The target was an SRPBCC domain-containing protein from Bacteroidota.

Target sequence: MSYTTMVSINGTTQQVFNAISQHVQKWWGNTDNSVSSVGDEFTTSFDSTYWKFKISEFEPNTKIVWKCIEAKHIHNGYDGIEKEWEGTLVEWVLEEKGQNETILNFAHNGLVPELNCYEICFPAWERFVTQSLKSFVETGTGMPHLS

Starting minibinder sequence: QSEEERERERRAERILRQMERLLARARERLPEFLRSDDEGAYEEFRRFFRESFRELARIQYENRELFEDSEFTFREILEAFLDVREEFLERRNR

Backbone model:
């Protein structure tokens, strides 16, 4: 069973989609590029940790999928986690519920309880998706981890 | 209120108590793990926490429809469970 979560965001699907494609550094981590089509790549990093993604699906305002193509996950006290995200899919599905309300359906396909990093990544995604991203879209201010 | 609604409420309460028992067990075991500084205790804690966290996540996922209005309560239980992990990890890094 892969990690999933769902959150209601007071914003349009375009605003949420732009946050996930253009402004990842505003709610998640240090990010080197924005993306606009299938095949585009970006890297998000946290100190010595980084994840590199290639866009595998890109449907404006509706769906975007980040495929993890390279990983180096470093967390003090954890062994065997470095490459666990490689080949997994981070799936973002947006549903318009009202004029200024979006339901975000998040799934990290391949992030399963059997992974050594699961107990690190599950609560991190929960915070970044349901709190940081939501706050960025709704107020213009997220809570990224940039240092 | 229909009989189906009353049964659904009883199921929700039973499941919530099950999640609370997982948290209570983690809190009871924490002092045991904290008293040991050897590397065996670290691996035992990770195994215990991983198994417990998997069970909590499974319960939440399988019963998510029952907790639409109690989403806040699950989040509080999850956060409390993670506080147990953070307390152990902080001690481990001293």
């Amino acid at each position: 069973m892969s990690y999933t979560t769902m959150v209601s965001i007071n914003g349009t699907t375009q605003q949420v989609f732009n946050a996930i494609s253009q402004h990842v550094q505003k709610w998640w981590g240090n990010t080197d590029n924005s993306v606009s089509s299938v095949g585009d790549e970006f890297t998000t990093s946290f100190d010595s940790t980084y994840w590199k993604f290639k866009i595998s699906e890109f449907e404006p305002n509706t769906k975007i999928v980040w495929k993890c193509i390279e990983a180096k996950h470093i967390h003090n006290g954890y062994d065997g986690i470095e490459k666990e995200w490689e080949g997994t899919l981070v799936e973002w599905v947006l549903e318009e519920k009202g004029q200024n309300e979006t339901i975000l359906n998040f799934a990290h396909n391949g992030l399963v309880p059997e992974l050594n990093c699961y107990e690190i990544c599950f609560p991190a995604w929960e915070r970044f998706v349901t709190q940081s991203l939501k706050s960025f879209v709704e107020t213009g201010t997220g809570m990224p981890h940039l240092s | 209120q229909s009989e189906e609604e009353r049964e659904r409420e009883r199921r929700a309460e039973r499941i919530l108590r099950q999640m609370e028992r997982l948290l209570a067990r983690a809190r009871e075991r924490l002092p045991e793990f904290l008293r040991s500084d050897d590397e065996g205790a670290y691996e035992e804690f990770r195994r215990f926490f991983r198994e417990s966290f998997r069970e909590l996540a499974r319960i939440q996922y399988e019963n998510r429809e029952l907790f639409e209005d109690s989403e806040f309560t699950f989040r509080e239980i999850l956060e409390a469970f993670l506080d147990v992990r953070e307390e152990f990890l902080e001690r481990r890094n001293r």

All structures and binding outcomes here came from computation, not experiment.

The first round tried L82W+R85Y, and the variant was predicted to bind less avidly than the starting design. Both edits put aromatic rings on the binder's third helix. Neither design docked convincingly, so no contacts could explain the difference, and the start remained the incumbent.

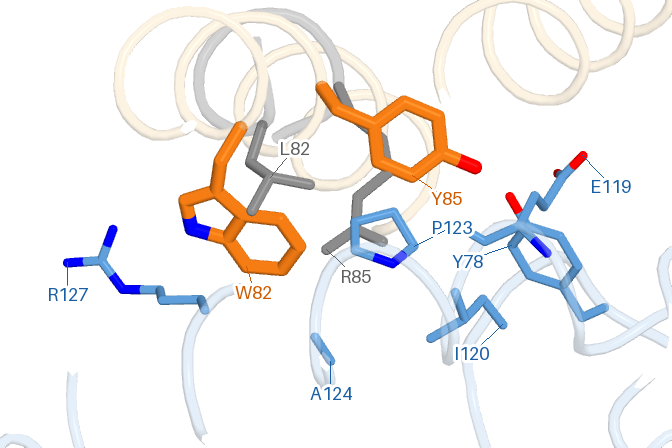
L82W+R85Y near target Tyr78, Pro123 and Arg127, with the old binder laid onto the new pose, old side chains gray, new ones orange and target residues blue. Each close-up shows one of several predicted models, with close polar atoms joined by dashes; a bond that most other predictions lack is treated as absent in the text.

Round 2 made R50V+F53I, and the modelled hold on the target was looser than the incumbent's. Two branched aliphatic residues replaced a charge and a ring on the second helix, but the binding mode stayed unresolved.

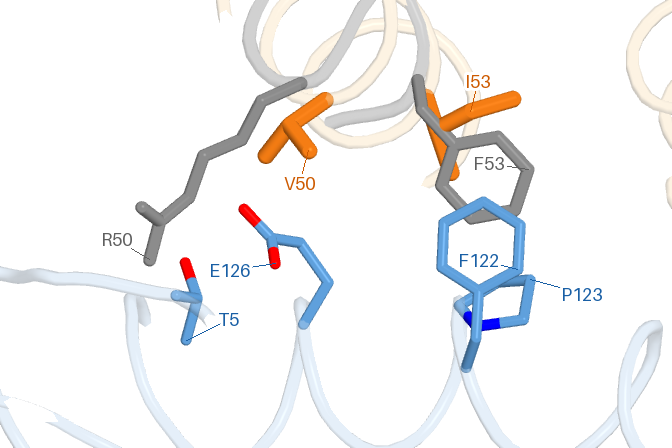
R50V+F53I near target Phe122 and Pro123, with the old binder laid onto the new pose.

With R50K+L89K in round 3, engagement was expected to be impaired. These edits kept one positive charge on the second helix and added another on the third, again without a dependable pose to interpret.

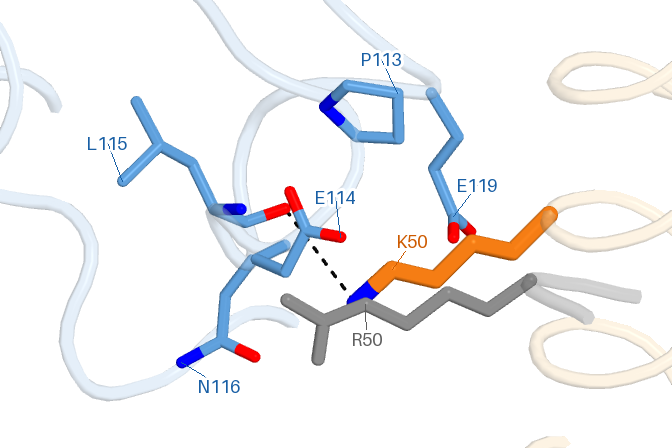
R50K near target Glu114, Asn116 and Glu119.

In round 4, R50K+F53Y weakened predicted binding. Even this chemically mild pair left the binder's placement uncertain, and the start stayed the incumbent.

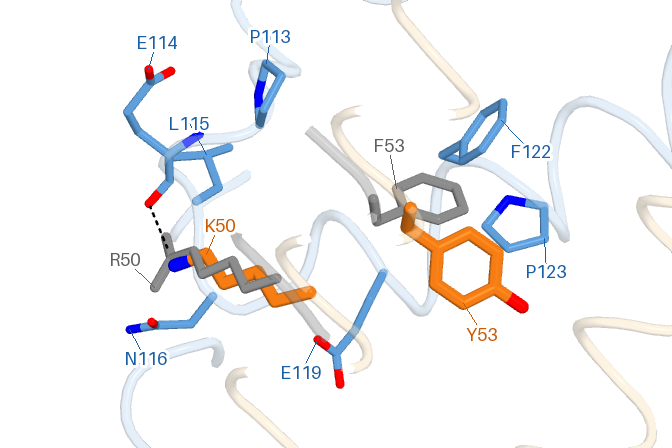
R50K+F53Y near target Asn116, Glu119 and Phe122.

Round 5 brought E68V+L82E, and the computed bond with the target was far stronger than the incumbent's. A well-defined pose appeared. Binder Val68, at the end of the second helix, rested on Met6 and Val7 of a target strand and made a backbone-to-backbone hydrogen bond with Ser8. Binder Glu82 lay against Pro123 on a target helix. Valine plausibly suited the nonpolar strand patch better than a charged residue, though neither edit was tested alone. The variant became the incumbent.

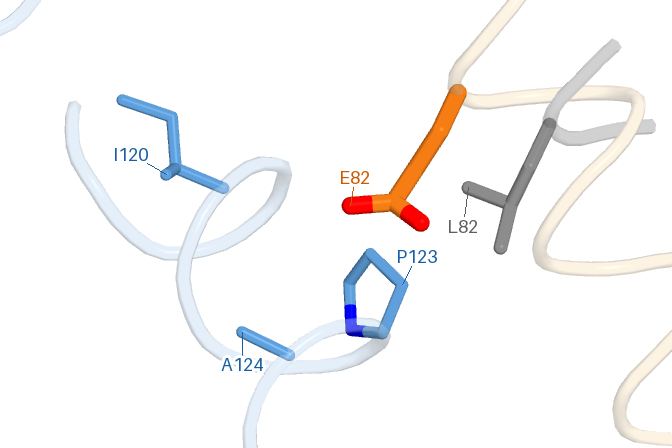
L82E beside target Ile120, Pro123 and Ala124.

The F53Y+R85V variant of round 6 was predicted to bind far less avidly than the incumbent. Binder Tyr53 met the same target residues as Phe53 had: Glu119, Phe122 and Pro123. Binder Arg85 had leaned on target Tyr78 and Ile120 and hydrogen-bonded to the Glu119 backbone, whereas valine only grazed Tyr78. Either those losses or a hydroxyl in a largely nonpolar site could have been costly, and both edits were dropped.

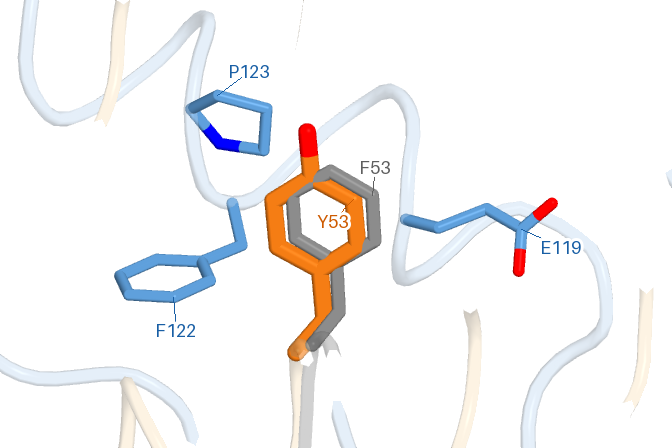
F53Y against target Glu119, Phe122 and Pro123.

Round 7 tried A57G+R75Q, and the predicted hold was firmer than the incumbent's. On the second helix, glycine gave up most of alanine's contact with target Tyr118 and Phe122. On the third, Gln75 kept arginine's contact with target Gln131 and added Arg127. Elsewhere, binder Gln60 reached target Phe122 and binder Asn93 hydrogen-bonded to target Asn76, while binder Phe74 left target Glu126. Removing a positive charge near Arg127 may have helped, as might a closer fit over Phe122. Both edits were carried forward.

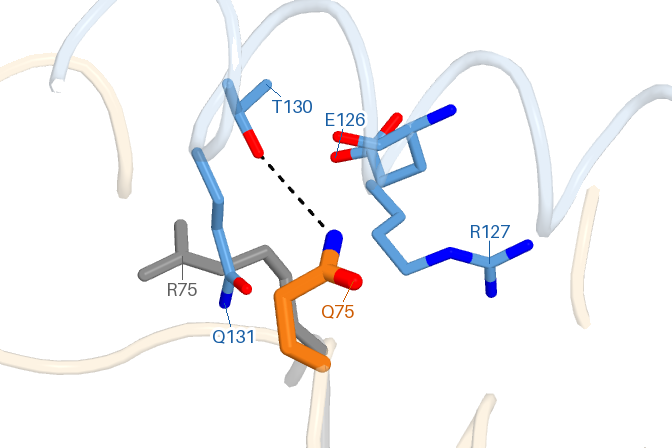
R75Q near target Glu126, Arg127 and Gln131.

With E82L+E86Y in round 8, modelled engagement was impaired. Binder Leu82 still covered target Pro123 but lacked the salt bridge that Glu82 now made with Arg127. Binder Glu86 had hydrogen-bonded to target His75, whereas tyrosine found no lasting partner. Contacts shifted elsewhere too, but the result suggested that this face of the third helix favored polar side chains. The incumbent stood.

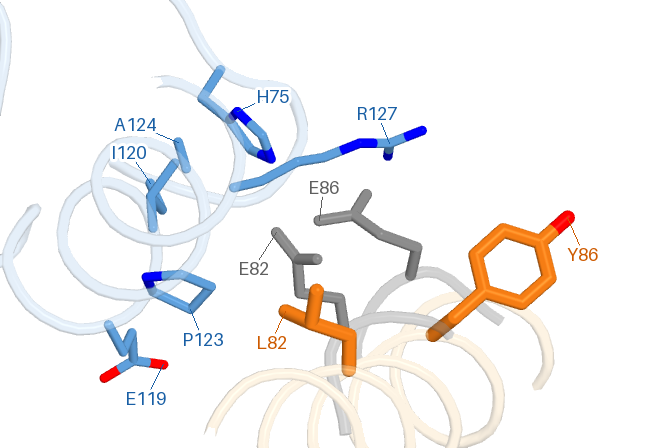
E82L+E86Y near target His75, Pro123 and Arg127.

In round 9, F53L+R85M greatly weakened predicted binding. Binder Leu53 touched target Tyr118 and Glu119 but no longer Phe122 or Pro123. Binder Met85 only brushed target Tyr78 and Glu119, losing arginine's backbone hydrogen bond and its contact with Ile120. Binder Leu56 and Gln60 also came off Phe122. Leucine may have been a poor substitute for a flat ring over this patch, though the edits could not be separated. Neither was kept.

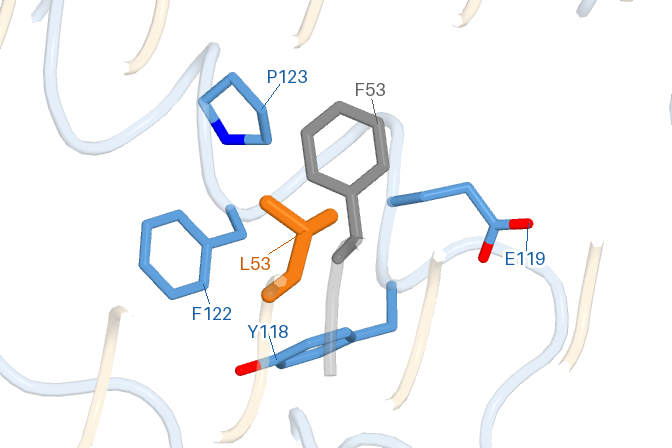
F53L near target Tyr118, Glu119, Phe122 and Pro123.

Round 10 made Q60H+Q75L, and the computed bond was stronger than the incumbent's. On the second helix, Gln60 had touched target Phe122 and hydrogen-bonded to Thr5, Glu126 and the Thr4 backbone. Histidine kept only the Glu126 hydrogen bond but nestled among Tyr3, Thr5, Phe122 and Glu126. Binder Leu75 added target Glu126 to glutamine's contacts with Arg127 and Gln131. Broader packing between the target's strand and helix seemed to outweigh the lost hydrogen bonds, and this variant became the incumbent.

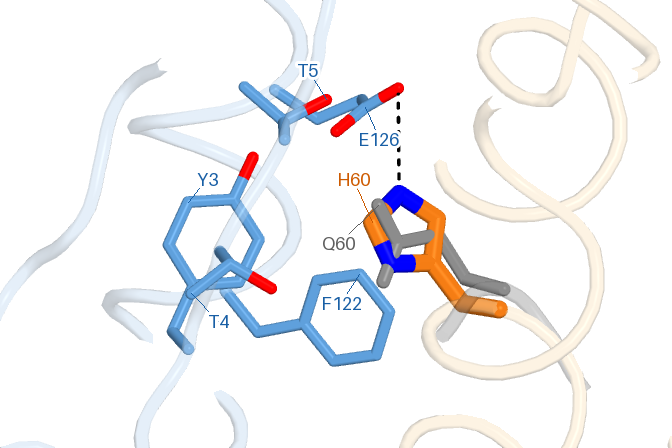
Q60H among target Tyr3, Thr5, Phe122 and Glu126.

The R54K+N93D variant of round 11 was expected to bind about as well as the incumbent. Binder Lys54 stayed against Pro113 in a target loop but lost arginine's salt bridge with Glu114, which therefore seemed dispensable. Near the binder's C-terminus, Asp93 skimmed target Asn76 just as asparagine had. The edits were not adopted.

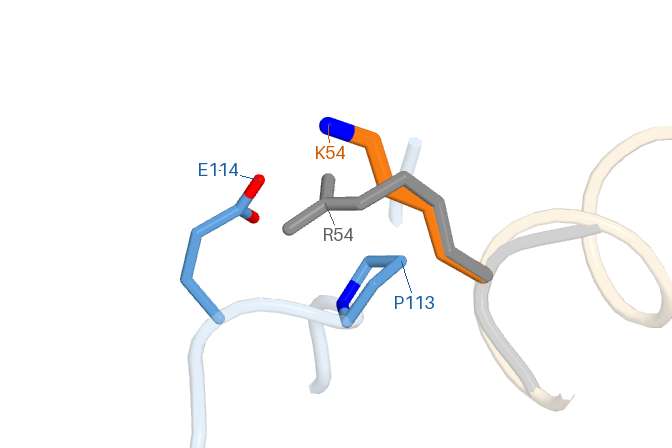
R54K beside target Pro113 and Glu114.

Round 12 tried R85L+N93S, and the predicted hold was neither firmer nor looser. Binder Leu85 kept a solid contact with target Tyr78 while giving up Ile120 and the Glu119 backbone, and Ser93 lost asparagine's faint touch on target Asn76. Arginine thus appeared replaceable. The heavy losses in rounds 6 and 9 more likely reflected the edits to binder Phe53, or the poor contact of valine and methionine with Tyr78. The incumbent was retained.

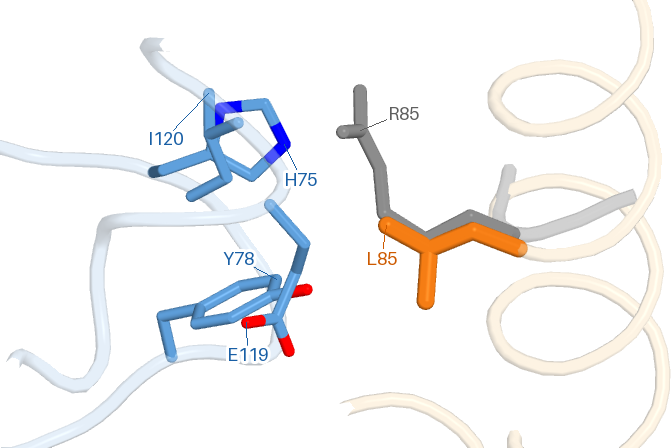
R85L near target Tyr78, Glu119 and Ile120.

With R50F+V68K in round 13, engagement was predicted to be severely impaired. Binder Arg50 had hydrogen-bonded to target Asn116, and binder Val68 had sat on target Met6 and Ser8. The variant no longer settled into a reliable pose. A charged residue at position 68 had also accompanied the unresolved early designs, hinting that the strand patch disfavored charge, but Phe50 could equally have been responsible. Both edits were discarded.

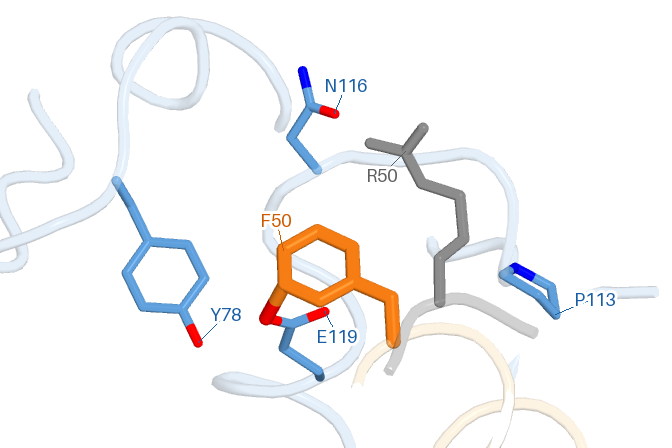
R50F near target Pro113, Asn116 and Glu119.

In round 14, L75I+E82Q left predicted binding essentially unchanged. Binder Ile75 matched leucine's contacts with target Glu126, Arg127 and Gln131. Binder Gln82 stayed on target Pro123 without the salt bridge to Arg127, but binder Glu79 took over that pairing, which may have compensated. The incumbent stayed.

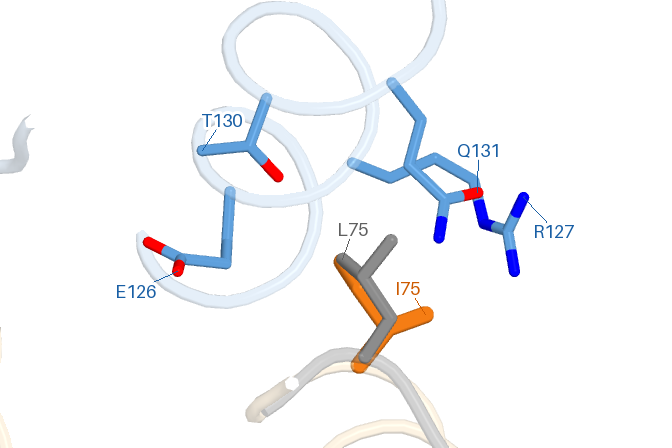
L75I beside target Glu126, Arg127 and Gln131.

Round 15 made R46W+L75T, and the computed bond was about as strong as the incumbent's. On the second helix, Trp46 lay against target Tyr78 and Glu119, losing arginine's salt bridge with the latter. Binder Arg50 left target Asn116 and formed that bridge instead, perhaps offsetting the loss. The smaller Thr75 kept target Glu126 and Gln131 but not Arg127. Neither edit was taken up.

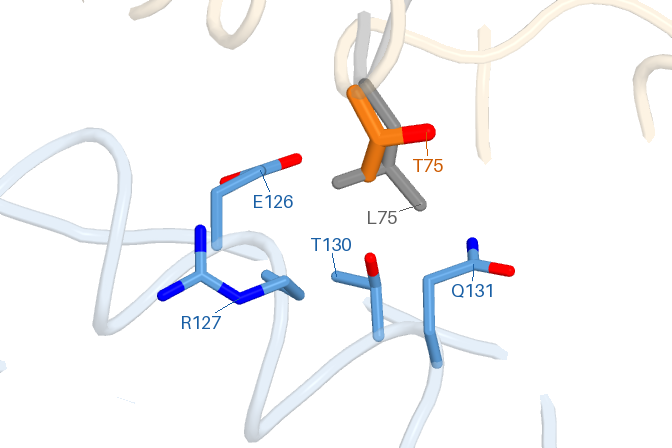
L75T near target Glu126, Arg127 and Gln131.

The R46K+L75I variant of round 16 was predicted to bind about as well as the incumbent. Binder Ile75 again reproduced leucine's contacts, while Lys46 kept neither arginine's contact with target Tyr78 nor its salt bridge with Glu119. Binder Tyr42, Glu86 and Leu89 also lost contacts with the target loop from His75 to Tyr78. The contacts did not explain why this cost so little, and the incumbent stood.

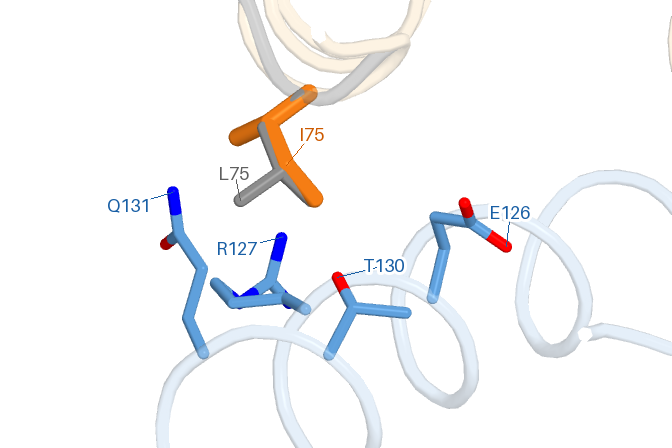
L75I against target Glu126, Arg127 and Gln131.

The best design overall came from round 10. It differed from the start by A57G+Q60H+E68V+R75L+L82E and was predicted to bind far better, through a well-defined interface.

Final sequence: QSEEERERERRAERILRQMERLLARARERLPEFLRSDDEGAYEEFRRFFRESFRELGRIHYENRELFVDSEFTFLEILEAFEDVREEFLERRNR

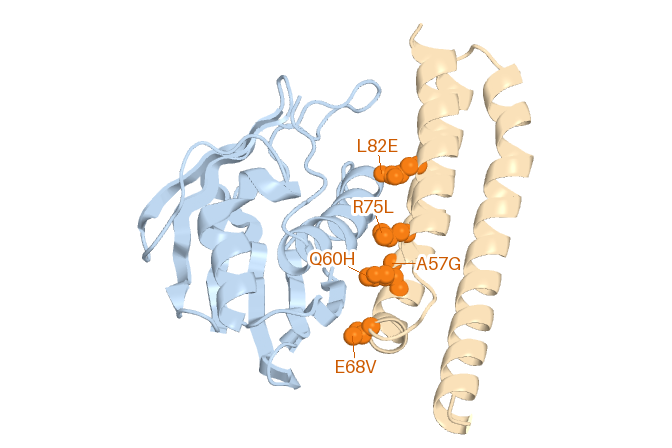
The whole final complex, with the target pale blue, the binder pale orange and side chains that differ from the start as orange spheres.

The predictions favored a binder that covered the target helix from Tyr118 to Gln131 and reached the neighboring N-terminal strand, although paired edits left individual contributions uncertain. At the center, they favored binder Phe53 over target Tyr118, Glu119, Phe122 and Pro123, with binder Leu78 alongside and Gly57 nearby. Toward the strand, they favored a hydrogen-bonding ring, His60, between target Tyr3 and Glu126, and a small nonpolar residue, Val68, on target Met6.

On the binder's third helix, the preferred residues were an uncharged one at 75 (leucine, isoleucine or threonine), glutamate or glutamine at 82 with an acid within reach of target Arg127, arginine or leucine at 85 against target Tyr78, and glutamate at 86 for target His75. Binder positions 46, 54 and 93 tolerated the substitutions tried. The changes to avoid, each seen only in combination, were replacing Phe53 or Arg50, putting a charge at 68, and making 82 and 86 hydrophobic.